Target, a YCII-related domain-containing protein: MALTAKYLFIVSMDVEPEYEDLFNDVYDREHVPNICKVPGVITAYRLKLEEAELSVGSRAANKSAETPQKYMAIYELERADIPGSDAWAAQAEIGLWSTKVRPHTLNRRHELRKIL

Starting binder, a 125-residue nanobody (VHH): QVQLQESGGGLVQPGGSLRLSCAASGFTLFFYTMGWFRQAPGKEREFVAASSEMGGKTNYADSVKGRFTISTDNAKNTVYLQMNSLNSGDTAVYYCAAAEFGVGLTTDPAKYEYWGQGTQVTVSS

The two are predicted to dock like this:
Amino acid sequence: MALTAKYLFIVSMDVEPEYEDLFNDVYDREHVPNICKVPGVITAYRLKLEEAELSVGSRAANKSAETPQKYMAIYELERADIPGSDAWAAQAEIGLWSTKVRPHTLNRRHELRKIL
Amino acid sequence: QVQLQESGGGLVQPGGSLRLSCAASGFTLFFYTMGWFRQAPGKEREFVAASSEMGGKTNYADSVKGRFTISTDNAKNTVYLQMNSLNSGDTAVYYCAAAEFGVGLTTDPAKYEYWGQGTQVTVSS
């Protein structure tokens, strides 16, 4: 029986260009696997902005002044409070993310959505 | 632009009460650990209380447990500190602070990214 997600927690950000390789390496090899050990975290996806012109909505020139962040992580959760938990904090502190990567991230945004 | 603006400080007699407010702008309070710290003259900044709305929990320094209550109003993007049974040891500048989710209810001021200017609380003797 696989766990069934009830919430999506979405974190979006940019990264300083000189730290981009380190950011992707640490995020994929260390941070996501550690967060996935937190009870109630079902799985995670790391995403990179794919810029494509759609026939509807016209070109990127119609975008607002705020450009979407280049990177996103989506966490499937059983409960909404998990990212604020001590268990999450303990895993997030392990390794290089908090000290070597997170300080070089920019434009961080957060969303929490319930799956209907 | 992130801003934290404290208010509600002042002069109070021993045993009295005050309610501090901290209005936040530039971020959604729900995704942050909000903390109160205080600093008396010649001392290091010390932890008072923290709240995580997303985590659904609070933490208090032992010296204020039972006397102080941290609370939030998400609609006003504001955090409060209700201070009861004040004594001279509570005299300090009180600072509001914010840390992005993922630090739990940390008492470490180095984990807090944003800080207010502070509001003075003076308990007369």

The target site combined strand residues (Phe9, His110, Glu111, Leu112), a helical region from Pro83 to Glu93, and the loop residues Arg102 and Arg108. The nanobody met it with aromatic side chains from CDR1, a methionine from CDR2, and aromatic and charged side chains from CDR3. Numbering is sequential along each chain and follows no antibody scheme.

All structures were modeled, and all effects on binding were estimated without experimental testing. Each mutant was built on and compared with the reference, the best design up to that point. Substitutions always refer to the binder.

## Mutant 1

F30L+F31Y+F101L+G102L altered CDR1 and CDR3. In the binder, Phe30 lay against target Leu112, Phe31 against Phe9, His110, Glu111 and Leu112, and Phe101 against Phe9, Val11, Pro83, Trp88 and His110, while Gly102 grazed the helical region. This variant was predicted to be a far weaker binder than the reference. No reliable complex emerged. Disrupted aromatic packing was a plausible cause, but no substitution could be singled out.

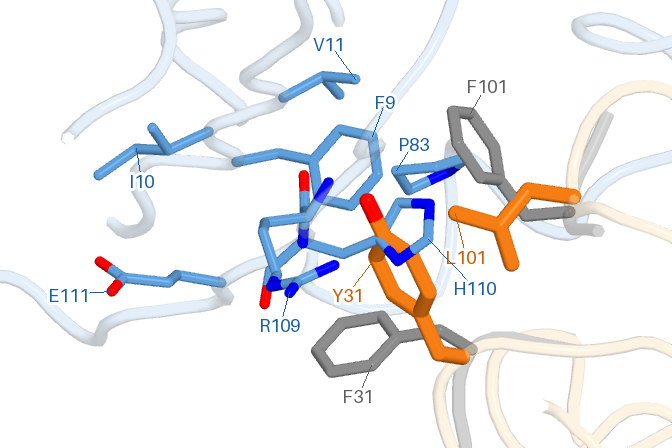
F31Y and F101L overlaid on the reference pose, with old side chains gray, new ones orange, and target residues, including Phe9, Pro83 and His110, blue. Each close-up shows one of several predicted models, with close polar atoms joined by dashes; only those that persist from model to model count as bonds in the text.

## Mutant 2

S52L+V103F enlarged binder Ser52 and Val103, which lightly touched target Gly84 and Ala89, respectively. The variant behaved in the model as a severely compromised binder. Its position on the target was uncertain, perhaps because one or both larger side chains lacked room.

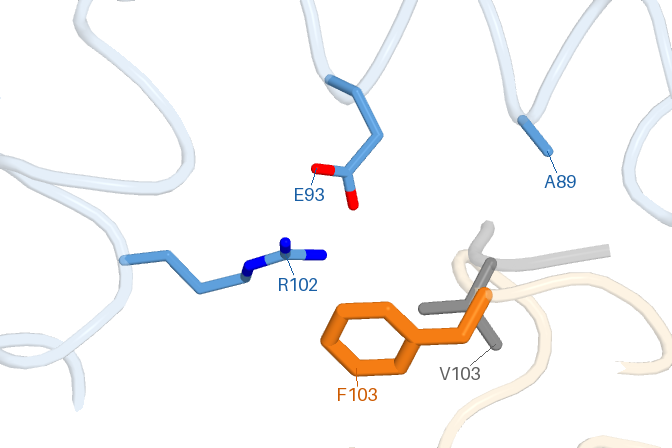
V103F with target Ala89, Glu93 and Arg102.

## Mutant 3

F31V+Y32D+G102N+K111F replaced binder Phe31 and Tyr32, both resting on target His110, along with Gly102 near Trp88 and Lys111, which formed a salt bridge with Glu93. The complex was predicted to be much less tight than that of the reference. No dependable pose was found, possibly reflecting the combined removal of aromatic surface and a charge pair.

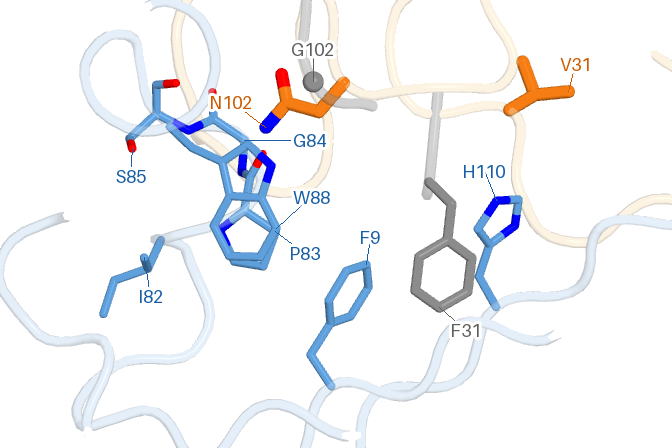
G102N and F31V overlaid on the reference pose, with target Phe9, Pro83, Trp88 and His110.

## Mutant 4

G102L alone added a side chain at binder Gly102, which skimmed target Pro83, Trp88, Ala89 and Ala92. Predicted binding was far lower. The binder could not be placed with confidence, suggesting that a branched, nonpolar group suited neither the local space nor the loop's shape.

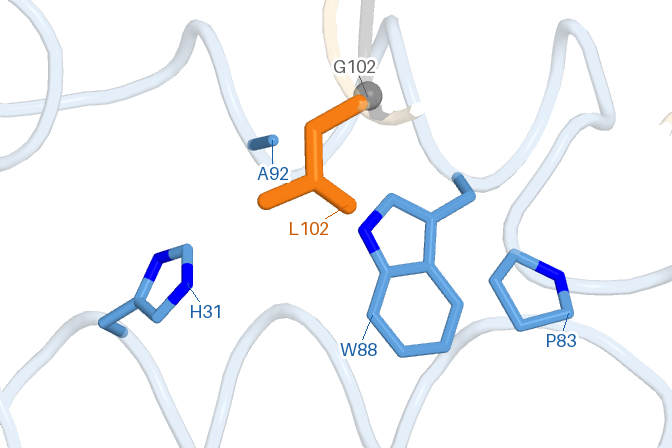
G102L overlaid on the reference pose, with target His31, Pro83, Trp88 and Ala92.

## Mutant 5

E100D shortened binder Glu100, which formed salt bridges with target Arg102 and Arg108 and a hydrogen bond to His110. The variant was computed to be a much weaker binder than the reference and had no well-defined pose. Because the charge was preserved, the carboxylate's reach probably mattered in this background.

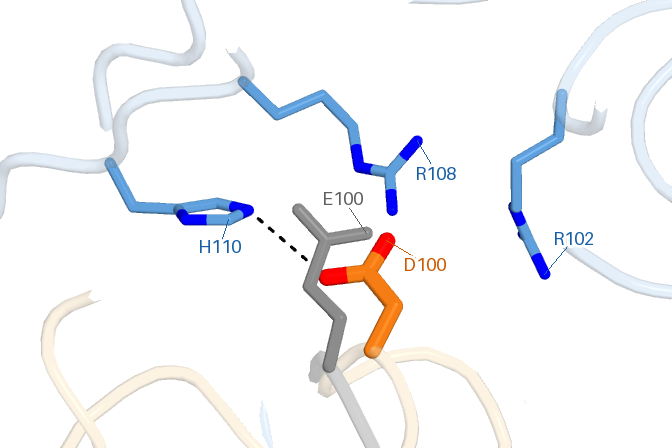
E100D with target Arg102, Arg108 and His110.

## Mutant 6

F101P+G102F removed the binder's Phe101 ring from target Phe9, Trp88 and their neighbors, and placed a ring at the lightly contacting Gly102. The variant behaved as a heavily impaired binder in the prediction. Its contacts were unresolved, but proline may have distorted CDR3, and a ring moved along by one residue would probably point elsewhere.

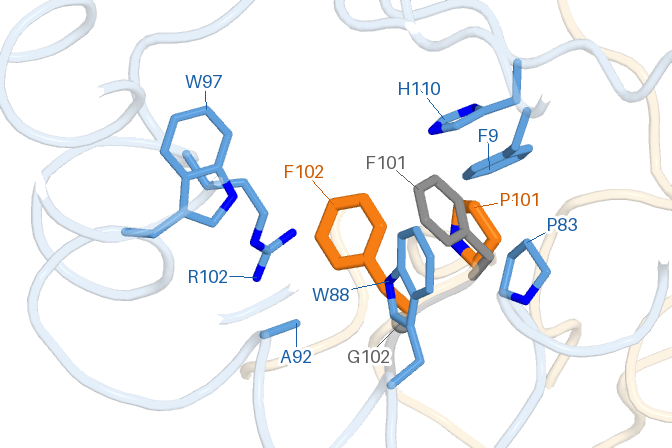
F101P and G102F with target Phe9, Pro83, Trp88 and His110.

## Mutant 7

F31L+S52W+F101L+G104D changed the binder phenylalanines covering target Phe9 and His110, as well as Ser52 near Gly84 and Gly104 near Gly84, Asp86 and Ala89. The complex was expected to hold far less tightly than the reference. No credible arrangement was obtained. Lost ring packing, added bulk or repulsion from target Asp86 could each have contributed.

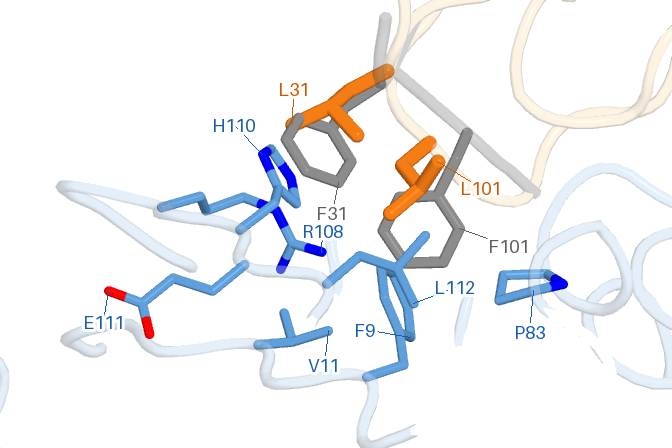
F101L and F31L overlaid on the reference pose, with target Phe9, Pro83, His110 and Leu112.

## Mutant 8

F101G+G104K removed the binder side chain lying between target Phe9 and Trp88 and put lysine in place of the glycine beside Asp86. Computed binding fell sharply, and the binding geometry was unclear. An emptied hydrophobic site offered one explanation, although the lysine's effect was not separated from it.

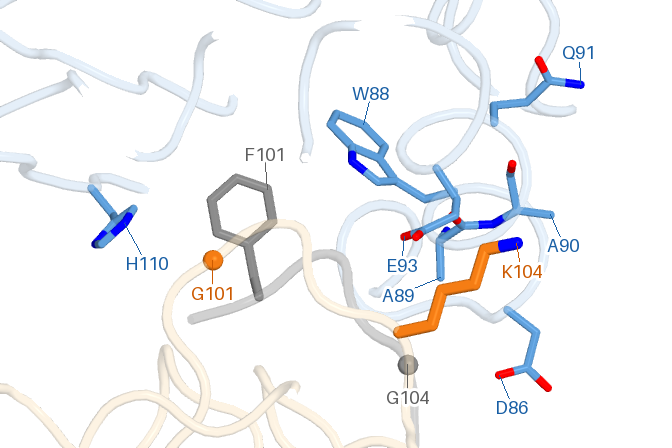
F101G and G104K overlaid on the reference pose, with target Asp86, Trp88, Glu93 and His110.

## Mutant 9

G104R changed only binder Gly104, which had marginal contact with target Gly84, Asp86 and Ala89. The variant was predicted to be a far weaker binder than the reference. No trustworthy pose appeared despite the nearby acidic residues, so this version of CDR3 may have depended on glycine's small size or flexibility.

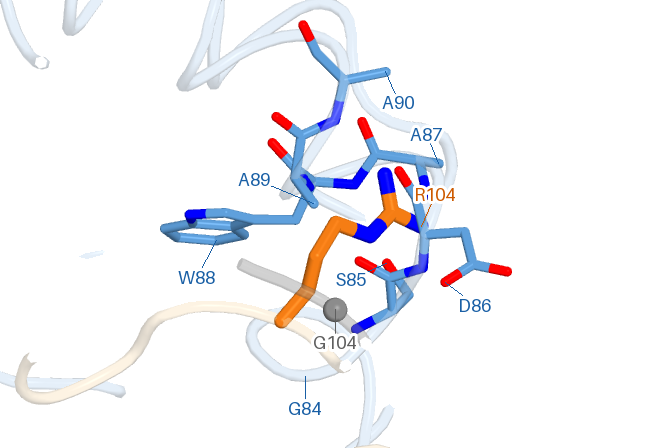
G104R overlaid on the reference pose, with target Gly84, Asp86, Ala89 and Ala90.

## Mutant 10

E100T+F101M+G102M+G104M replaced the binder glutamate paired with the target arginines, the phenylalanine against Trp88, and the glycines bordering Ala89. In the model, the variant behaved as a greatly compromised binder. It lacked a reliable placement, plausibly because CDR3 lost charge, aromatic surface and flexibility at once.

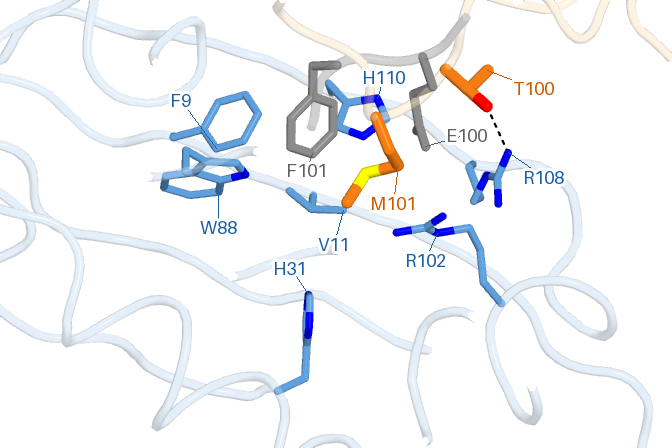
F101M and E100T with target Phe9, Trp88, Arg102, Arg108 and His110.

## Mutant 11

F31L+M54Y+F101L+K111R altered binder Phe31, Met54 and Phe101, all touching target Phe9, and Lys111, the partner of Glu93. The predicted complex was much less tight, and the starting design remained the reference. The interface could not be defined. Leucines may have replaced the flat rings poorly, although neither was examined alone.

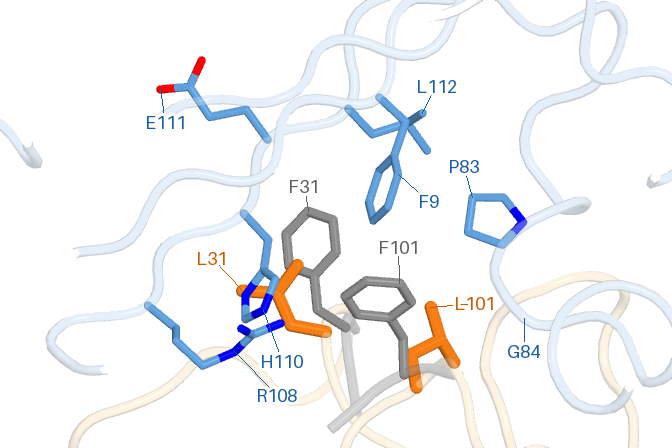
F101L and F31L overlaid on the reference pose, with target Phe9, Pro83, His110 and Leu112.

## Mutant 12

G102D introduced a carboxylate where binder Gly102 grazed target Pro83, Trp88, Ala89 and Ala92. Predicted binding was higher, and this mutant became the reference.

Binder Asp102 rested against target Ala92 and formed a salt bridge with target Arg102, which likely explained why aspartate helped where leucine had not. Binder Lys57 also gained a salt bridge with Asp86. Meanwhile, binder Glu100 lost its bridge to Arg102 and its packing against His110, and Phe101 lost contact with target Val11.

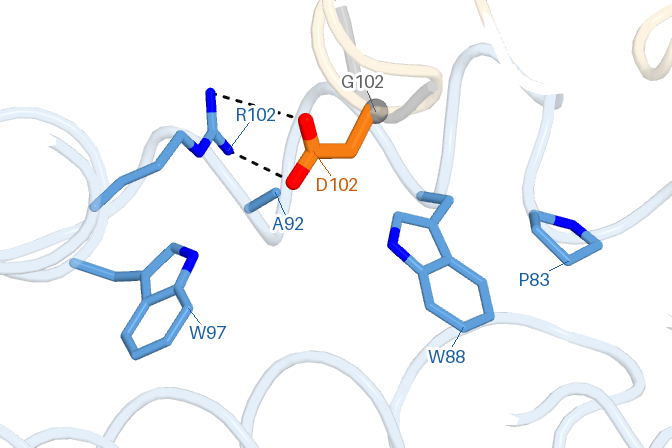
G102D with target Pro83, Trp88, Ala92 and Arg102.

## Mutant 13

S52N+K57G changed binder Ser52, at the edge of target Gly84, and Lys57, newly paired with Asp86. The variant was essentially no different from the reference in predicted binding and was not retained. Asn52 settled against Gly84, the Asp86 bridge disappeared, and binder Glu100 regained its bridge to target Arg102. These changes may have offset one another, or the Lys57 bridge may have contributed little.

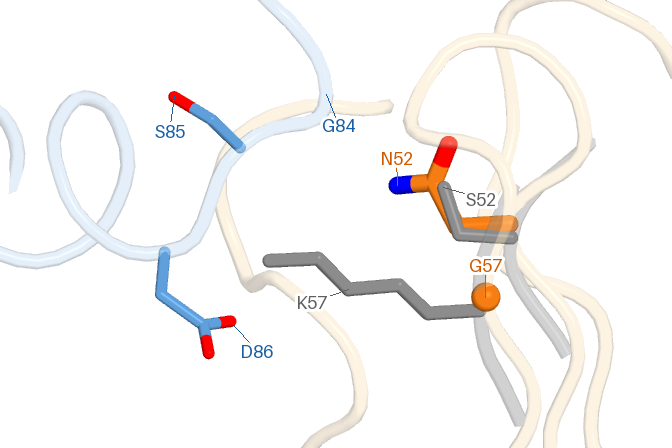
S52N and K57G with target Gly84, Ser85 and Asp86.

## Mutant 14

G104R was next made in the Asp102 background, where binder Gly104 just brushed target Ala89. The variant behaved as a badly compromised binder in the calculation. No convincing complex formed, suggesting that Asp102 alone did not enable the loop to accommodate arginine.

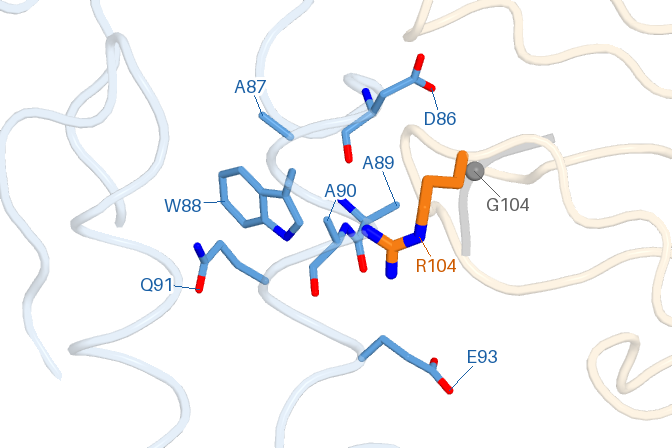
G104R overlaid on the reference pose, with target Asp86, Ala89, Ala90 and Glu93.

## Mutant 15

F30Y+S52N+E100D+G104R spanned all three CDRs. Binder Phe30 had touched target Leu112, Glu100 had engaged Arg108 and His110, and Ser52 and Gly104 had grazed Gly84 and Ala89, respectively. The complex was predicted to be tighter than that of the reference, and all four substitutions were carried forward.

Tyr30 and Asn52 made no persistent target contact. Asp100 kept the Arg108 salt bridge and His110 hydrogen bond, while Arg104 only skimmed Asp86, Ala89 and Ala90. These contacts did not explain the gain. E100D and G104R had each been strongly unfavorable alone, so context evidently mattered. With binder Asp102 now engaging target Arg102, a shorter acid at position 100 may have sufficed.

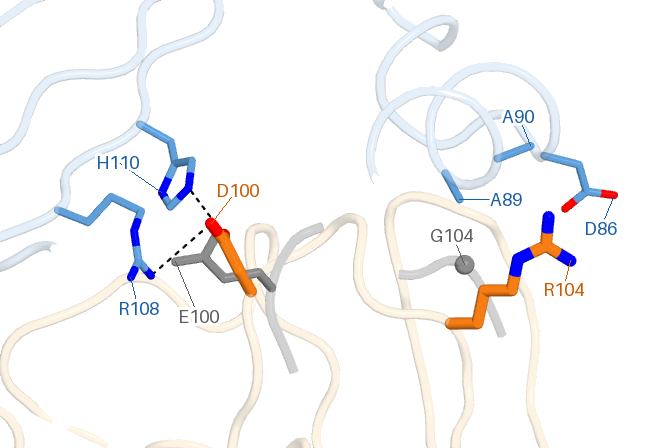
E100D and G104R with target Asp86, Ala89, Ala90, Arg108 and His110.

## Mutant 16

Y32W+G55N enlarged binder Tyr32, which lay against target His110, and Gly55, which made slight contact with Gly84. Computed binding rose, and the mutant became the reference.

Trp32 stayed against His110, and Asn55 packed against Gly84. Binder Asp102 gained a hydrogen bond to target Trp88, while Arg104 gained contact with Ala90 and a salt bridge with Glu93. A broader ring and fuller CDR2 contact may have seated CDR3 better, but the two substitutions were not separated.

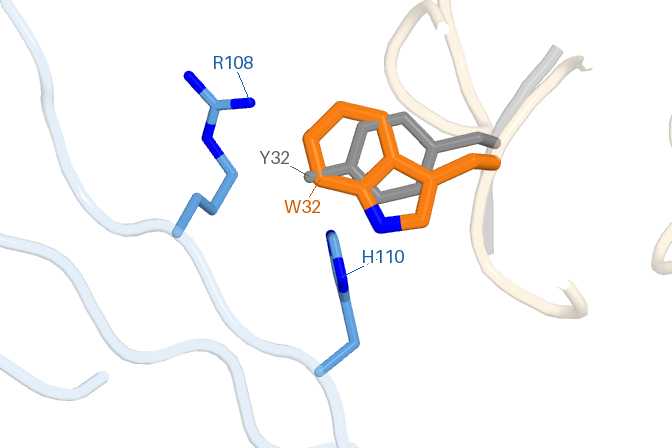
Y32W with target Arg108 and His110.

## Mutant 17

V103W placed an indole at binder Val103, then in glancing contact with target Arg102. The variant was predicted to be a much weaker binder than the reference, and its orientation was uncertain. Together with the earlier mutant containing V103F, this suggested little room for a large aromatic group here.

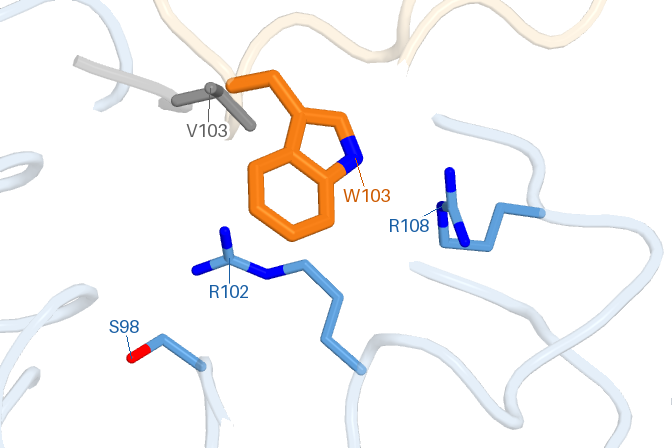
V103W with target Ser98, Arg102 and Arg108.

## Mutant 18

D100N neutralized binder Asp100, which formed a salt bridge with target Arg108 and a hydrogen bond to His110. The variant behaved in the model as a severely weakened binder, with no dependable pose. Since asparagine is close to aspartate in size, loss of the negative charge was the likely cause.

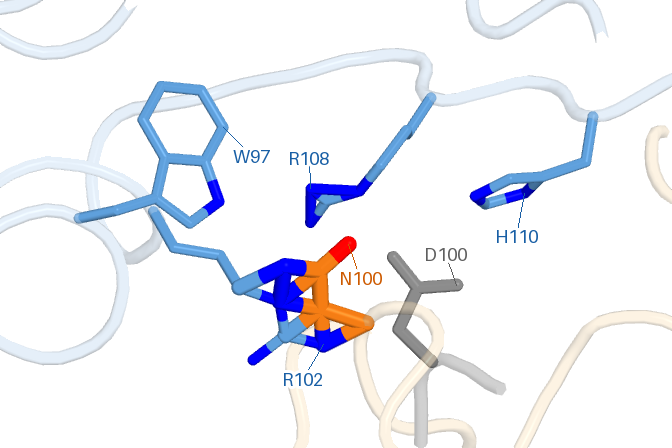
D100N with target Trp97, Arg102, Arg108 and His110.

## Final design and target preferences

The best design was mutant 16, which carried F30Y+Y32W+S52N+G55N+E100D+G102D+G104R. It had a confidently modeled interface and was predicted to bind far better than the starting nanobody.

Final sequence: QVQLQESGGGLVQPGGSLRLSCAASGFTLYFWTMGWFRQAPGKEREFVAASNEMNGKTNYADSVKGRFTISTDNAKNTVYLQMNSLNSGDTAVYYCAAADFDVRLTTDPAKYEYWGQGTQVTVSS

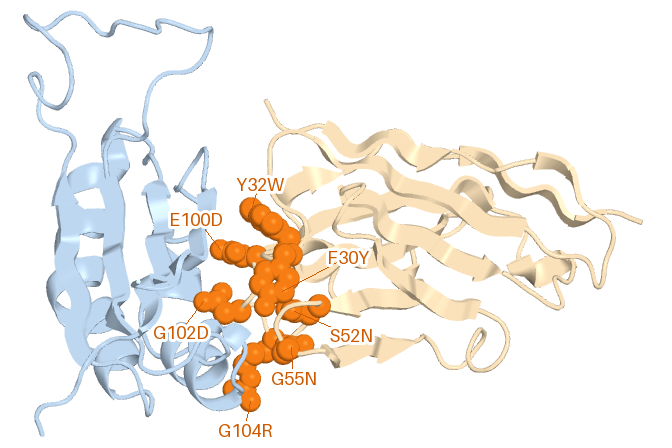
The whole final complex, with the target pale blue, the binder pale orange, and side chains that differ from the start as orange spheres.

The predictions favored an aromatic core bordered by complementary charges. Binder Phe31 covered target Phe9, His110, Glu111 and Leu112, Trp32 met His110, and Phe101 spanned Phe9, Pro83, Trp88 and His110. Met54 and Asn55 extended the packing over the Pro83 and Gly84 region. Every mutant that replaced Phe31 or Phe101 fared much worse, although each also carried other substitutions.

The clearest preference was for acidic residues facing the target arginines, with binder Asp100 paired to Arg108 and binder Asp102 to target Arg102. Binder Glu113 also bridged to Arg108. On the helical side, binder Arg104 paired with Glu93 and Lys57 with Asp86, although Lys57 appeared dispensable alongside S52N.

The predictions disfavored neutralizing binder position 100, placing leucine at 102, or putting a large aromatic residue at 103. Aspartate at 100 and arginine at 104 were favored only when introduced together with Tyr30 and Asn52 in the Asp102 background, so neither should be treated as an independent improvement.